User: The target is the Clostridium nucleoside-triphosphatase THEP1: MYNIFLTGEKGIGKTTIINKILSRINCEADGYTVKPIIEGTLKHFYITSIKDDAKKALMATGDTTKRKIINIYGDSLNKFGTELVNNSVNTKDIIILDEIGFIESKCSNFKNSIINALNSNKIVIGVLKEFNGDFINSIKKREDVILFTVSEKNRDELPGVILNILTRRGDTNDSTCKKSSSYS

The starting design is a 92-residue minibinder: MKRRRLFRRLRRRAQRFIDKLEALLREERRRRSRSGNPDRRRRRRRRLRIIEAFLALLRVMANSDNIEFLEQFLEQAERFLRRIARRRRRRR

How does it sit?

Reply: Every structure and binding outcome here is computed, not measured. The binder's second helix lays Phe54 and Leu57 against the target's Ile146, Phe148 and Ile165, while its Arg46 pairs with target Asp144. Its third helix follows the target strand containing Leu147 and Thr149. Each mutant is compared with the parent, the best design so far.

User: In the third helix, Phe73 grazes target Ile146, and Gln76 hydrogen-bonds to the backbone of target Leu147. Would I regret ordering F73M+Q76Y?

Reply: Probably; predicted binding gets much worse, and no reliable pose emerges. Tyrosine may be unable to replace the amide's bond to the strand, though Met73 could share the blame.

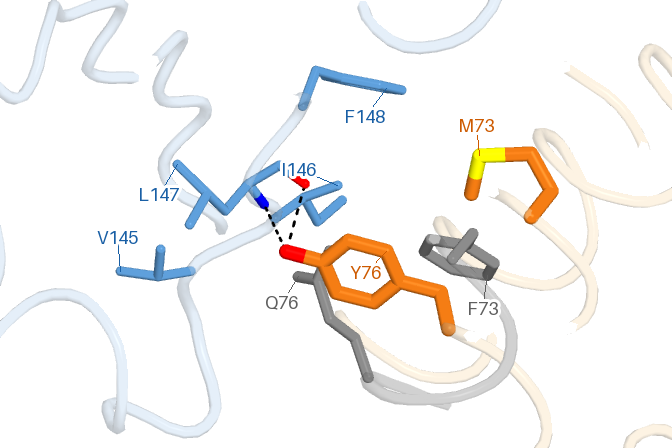
F73M+Q76Y near target Ile146 and Leu147, with old side chains gray, new ones orange and target residues blue. In every panel, a dashed line is a polar contact in that particular model; the discussion ignores those that don't recur across predictions.

User: On that helix, Glu68 hydrogen-bonds to target Ser151, and Phe80 brushes target Glu143. Is E68S+F80H an improvement?

Reply: No, it's predicted to be on par. Ser68 only skims target Lys153, while His80 bonds to Glu143's backbone, so a loss and a gain may cancel.

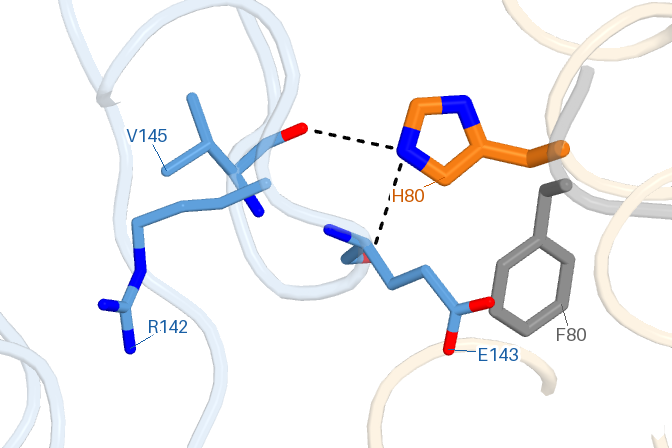
F80H beside target Arg142, Glu143 and Val145.

User: Gln72, also in the third helix, rests on target Thr149 and hydrogen-bonds to its backbone. Does Q72F make a weaker binder?

Reply: Yes, far weaker in the prediction, with no dependable placement. A phenyl ring cannot make that hydrogen bond, which likely helps align the helix with the strand.

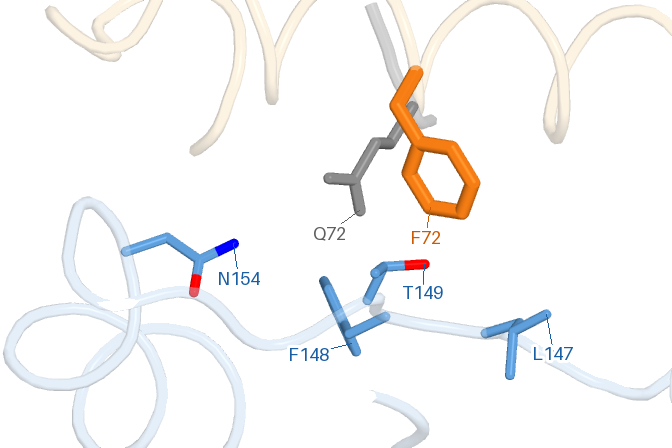
Q72F, laid onto the parent's pose, near target Phe148 and Thr149.

User: Tell me whether Q72R+Q76S, replacing both glutamines that bond to that strand, affects binding.

Reply: It seems to: predicted binding weakens greatly, and the pose is again uncertain. Arginine may be too long and serine too short for those bonds, but their effects can't be separated.

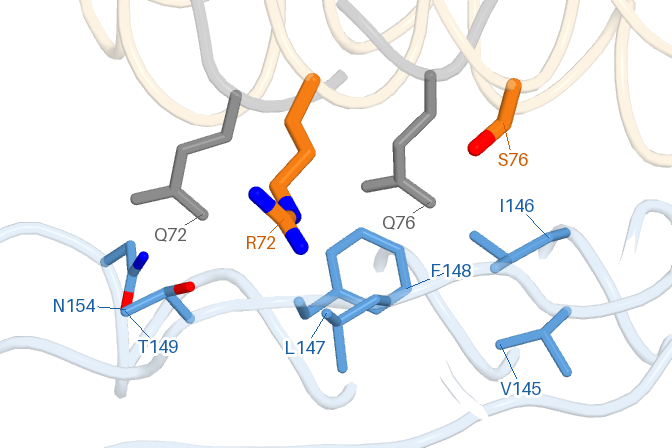
Q72R+Q76S along target Val145 to Thr149.

User: How does E68D, shortening the acid that bonds to target Ser151, change affinity?

Reply: It's predicted to raise it, so this becomes the parent. Asp68 forms a salt bridge with target Lys153, and the shorter chain probably positions the charge better. Elsewhere, binder Arg29 gains a bridge to target Asp171.

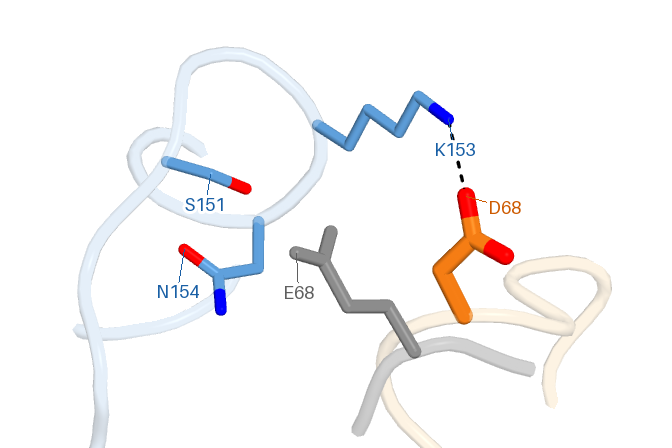
E68D near target Ser151, Lys153 and Asn154.

User: Second-helix Arg49 touches target Met1 and pairs with Asp174. Third-helix Phe69 contacts target Phe148, Asn154, Glu157, Leu158 and Val161. After R49A+F69L, how well does it bind?

Reply: Better than before, by prediction, and both changes carry forward. Ala49 keeps only Met1, and Leu69 keeps Asn154 and Leu158. The lost contacts don't explain the gain; perhaps smaller side chains let the helices settle more comfortably.

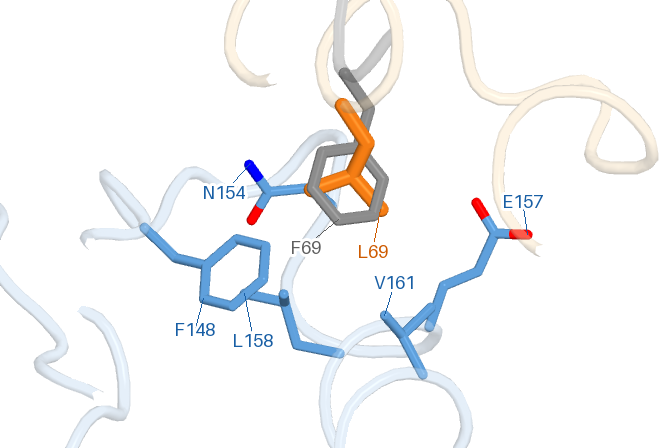
F69L among target Phe148, Asn154, Glu157, Leu158 and Val161.

User: Second-helix Ile50 lies against target Asp144 and Ile146, and Phe80 now lies against target Glu143. Is I50V+F80P an order I'd regret?

Reply: Probably; computed binding gets worse. Val50 no longer reaches Ile146, Pro80 makes no lasting contact, and binder Gln76 lets go of target Leu147. Proline may distort the third helix, though the shortened Val50 could also matter.

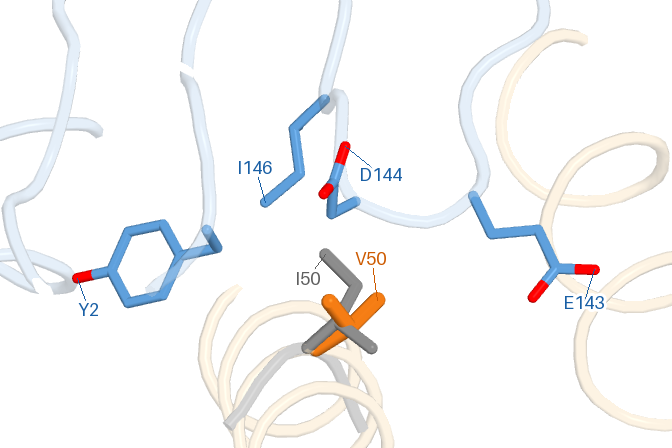
I50V near target Tyr2, Asp144 and Ile146.

User: In this parent, Asp68 hydrogen-bonds to target Asn154. Does D68T improve on it?

Reply: No, it's a predicted step backward. Thr68 loses that bond and only grazes target Lys153. A short acid seems to suit this polar, positively charged spot better than a neutral, branched residue.

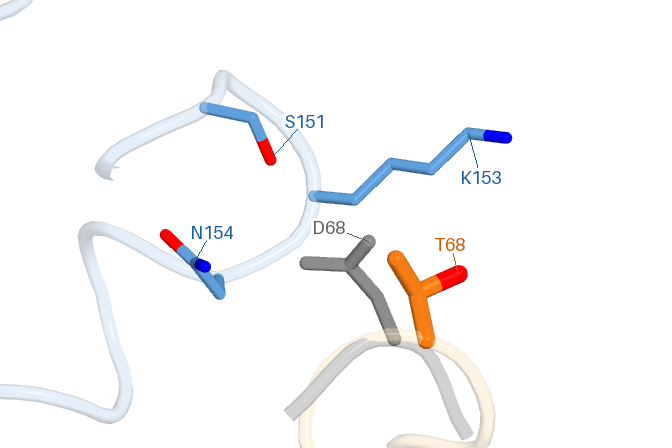
D68T near target Lys153 and Asn154.

User: Arg32, in a binder loop, brushes target Asp171, and second-helix Ala56 touches target Arg168. Does R32K+A56D weaken binding?

Reply: It's predicted to be equivalent. Lys32 has no stable contact, while Asp56 forms a salt bridge with Arg168. That bridge may barely repay the cost of shedding water.

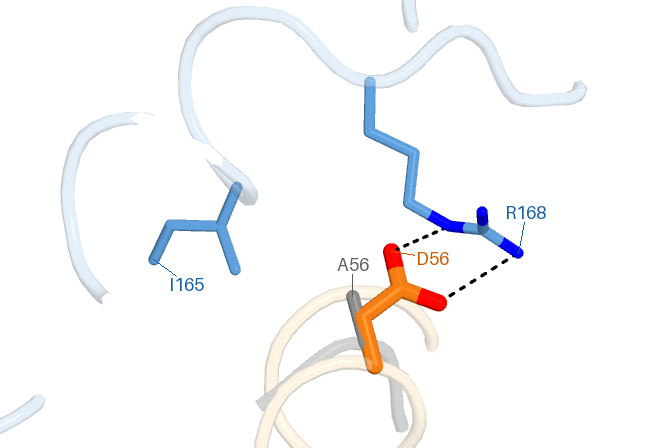
A56D beside target Ile165 and Arg168.

User: Arg46 bonds to the backbones of target Leu118, Asn119 and Ser120 besides pairing with Asp144, and Ala49 touches target Met1. Does R46K+A49K affect binding?

Reply: It doesn't appear to in the prediction. Lys46 gives up the backbone bonds but keeps Asp144, and Lys49 adds a bridge to target Asp174. Either that compensates, or positive charge is most of what position 46 needs.

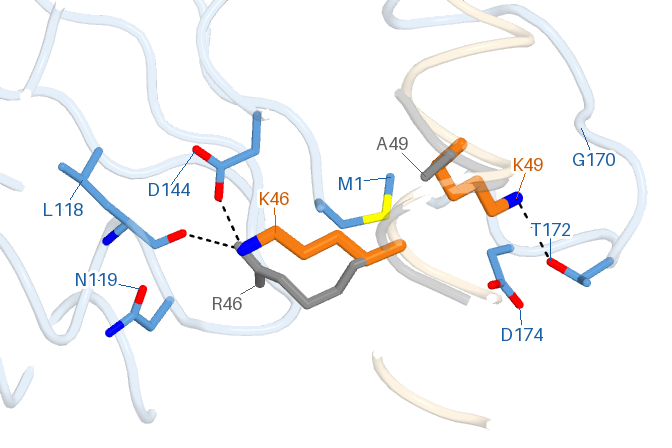
R46K+A49K near target Met1, Asn119, Asp144 and Asp174.

User: Arg32 skims target Asp171, and Leu69 sits against target Asn154 and Leu158. What does R32H+L69V do to affinity?

Reply: It's expected to lower it sharply. His32 makes no persistent contact, and Val69 loses Leu158. Since the Lys32 mutant also loses its contact yet holds level, I suspect valine, which is short and less comfortable in helices.

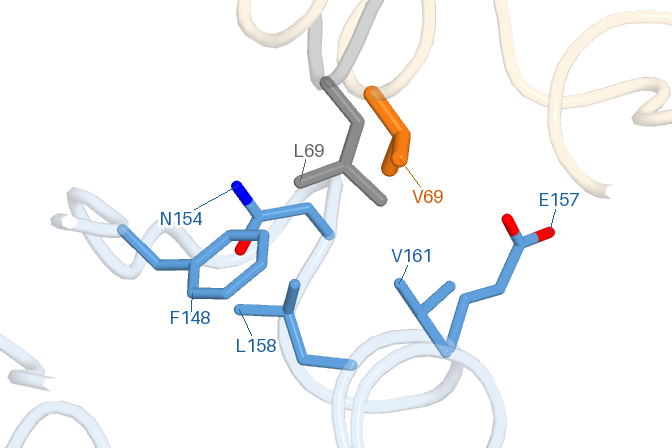
L69V near target Asn154 and Leu158.

User: Ser64, in a binder loop, hydrogen-bonds to target Glu157, and third-helix Arg87 pairs with target Glu143. How well does S64E+R87E bind?

Reply: About as well as before, by prediction. Both new glutamates face like charges, so the contacts don't explain the tolerance. These sites may be exposed enough for water to screen the repulsion.

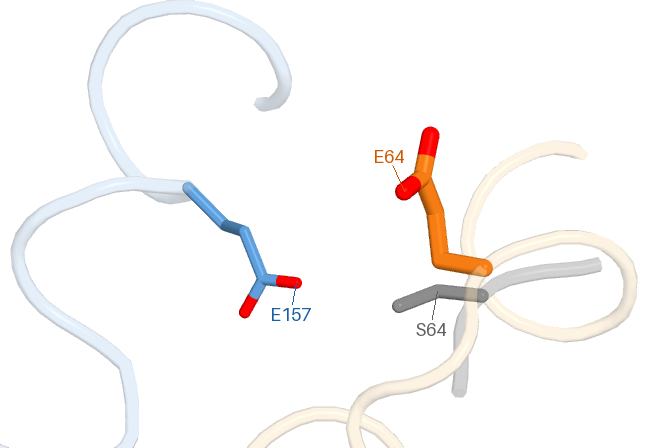
S64E beside target Glu157.

User: Second-helix Glu52 touches target Gly170 and hydrogen-bonds to Thr172 and Asp171's backbone, while Gln76 holds target Leu147. Would I regret E52R+Q76H?

Reply: Probably; modelled binding gets much worse. His76 keeps the strand bond, whereas Arg52 loses the Thr172 bond and binder Arg29 loses target Asp171. The two arginines may compete, but histidine could still be a poor fit.

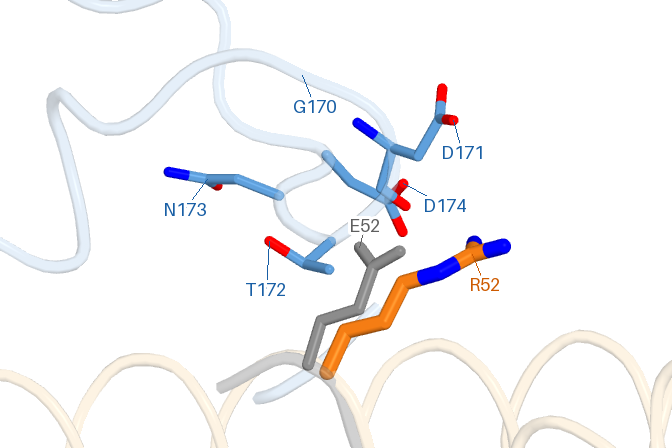
E52R beside target Gly170, Asp171 and Thr172.

User: Second-helix Val60 touches target Asn164. Asn66, in the following loop, hydrogen-bonds to target Glu157 and Lys153's backbone. Is V60I+N66Y an improvement?

Reply: Yes, a predicted improvement, making it the new parent. Ile60 lightly touches target Val161, Asn164 and Ile165, while Tyr66 lies against Glu157 and Val161. Covering the target helix's nonpolar surface plausibly outweighs the lost bonds, though neither change can be credited alone.

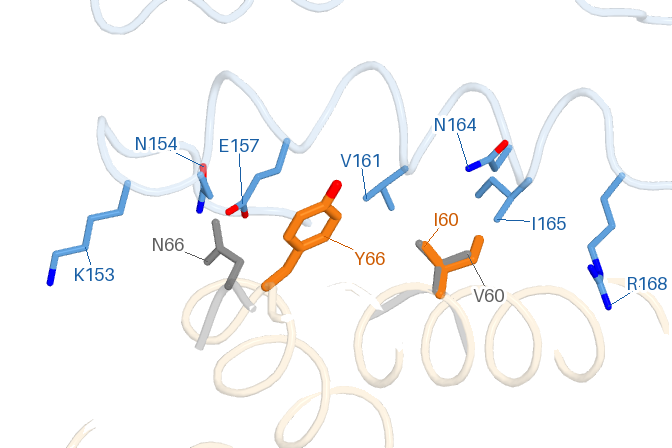
V60I+N66Y near target Glu157, Val161, Asn164 and Ile165.

User: Second-helix Arg45 pairs with target Asp174, and Leu69 still contacts target Asn154 and Leu158. Does R45Y+L69F make a weaker binder?

Reply: Yes, much weaker as computed. Tyr45 trades the salt bridge for contact with target Met1 and Thr172. Phe69 adds Glu157, but binder Met61 loses target Phe148 and Asp68 loses its Asn154 bond. The ring may crowd its neighbors, or the missing bridge may be responsible.

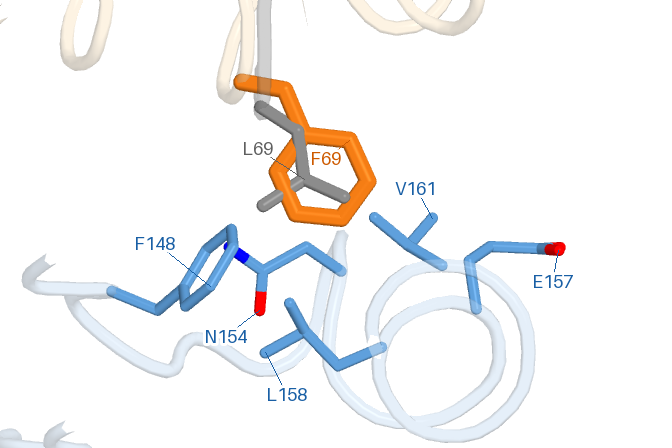
L69F among target Phe148, Asn154, Glu157, Leu158 and Val161.

User: Which design is best overall?

Reply: The one carrying R49A+V60I+N66Y+E68D+F69L, predicted to bind far better than the start, with a confidently modelled interface: MKRRRLFRRLRRRAQRFIDKLEALLREERRRRSRSGNPDRRRRRRRRLAIIEAFLALLRIMANSDYIDLLEQFLEQAERFLRRIARRRRRRR

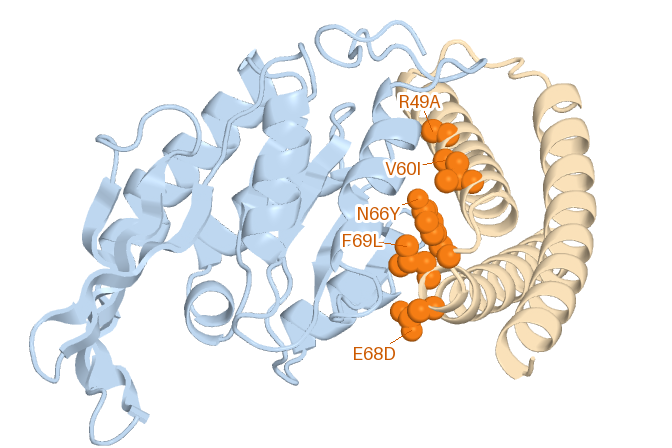
The final complex, with the target pale blue, the binder pale orange and side chains that differ from the start as orange spheres.

User: What does this target want from a binder?

Reply: The predictions favor glutamines at binder positions 72 and 76, bonding to the backbone of target Thr149 and Leu147. The evidence is firmest at 72, since 76 only changes alongside other residues. Next to them, binder Ile50, Phe54, Leu57 and Met61 form a nonpolar face over target Ile146, Phe148 and Ile165.

Near the target's Lys153 and following helix, the predictions favor aspartate at 68, a medium-sized leucine at 69, and isoleucine at 60 together with tyrosine at 66. Position 46 faces target Asp144 with a positive charge, and Arg45 and Glu52 look worth keeping for target Asp174 and Thr172. Positions 56, 64 and 87 seem more forgiving.

The modelled results argue against phenylalanine at 72 and threonine at 68. Less certainly, they argue against replacing Gln76, putting valine or phenylalanine at 69, and placing proline in the third helix.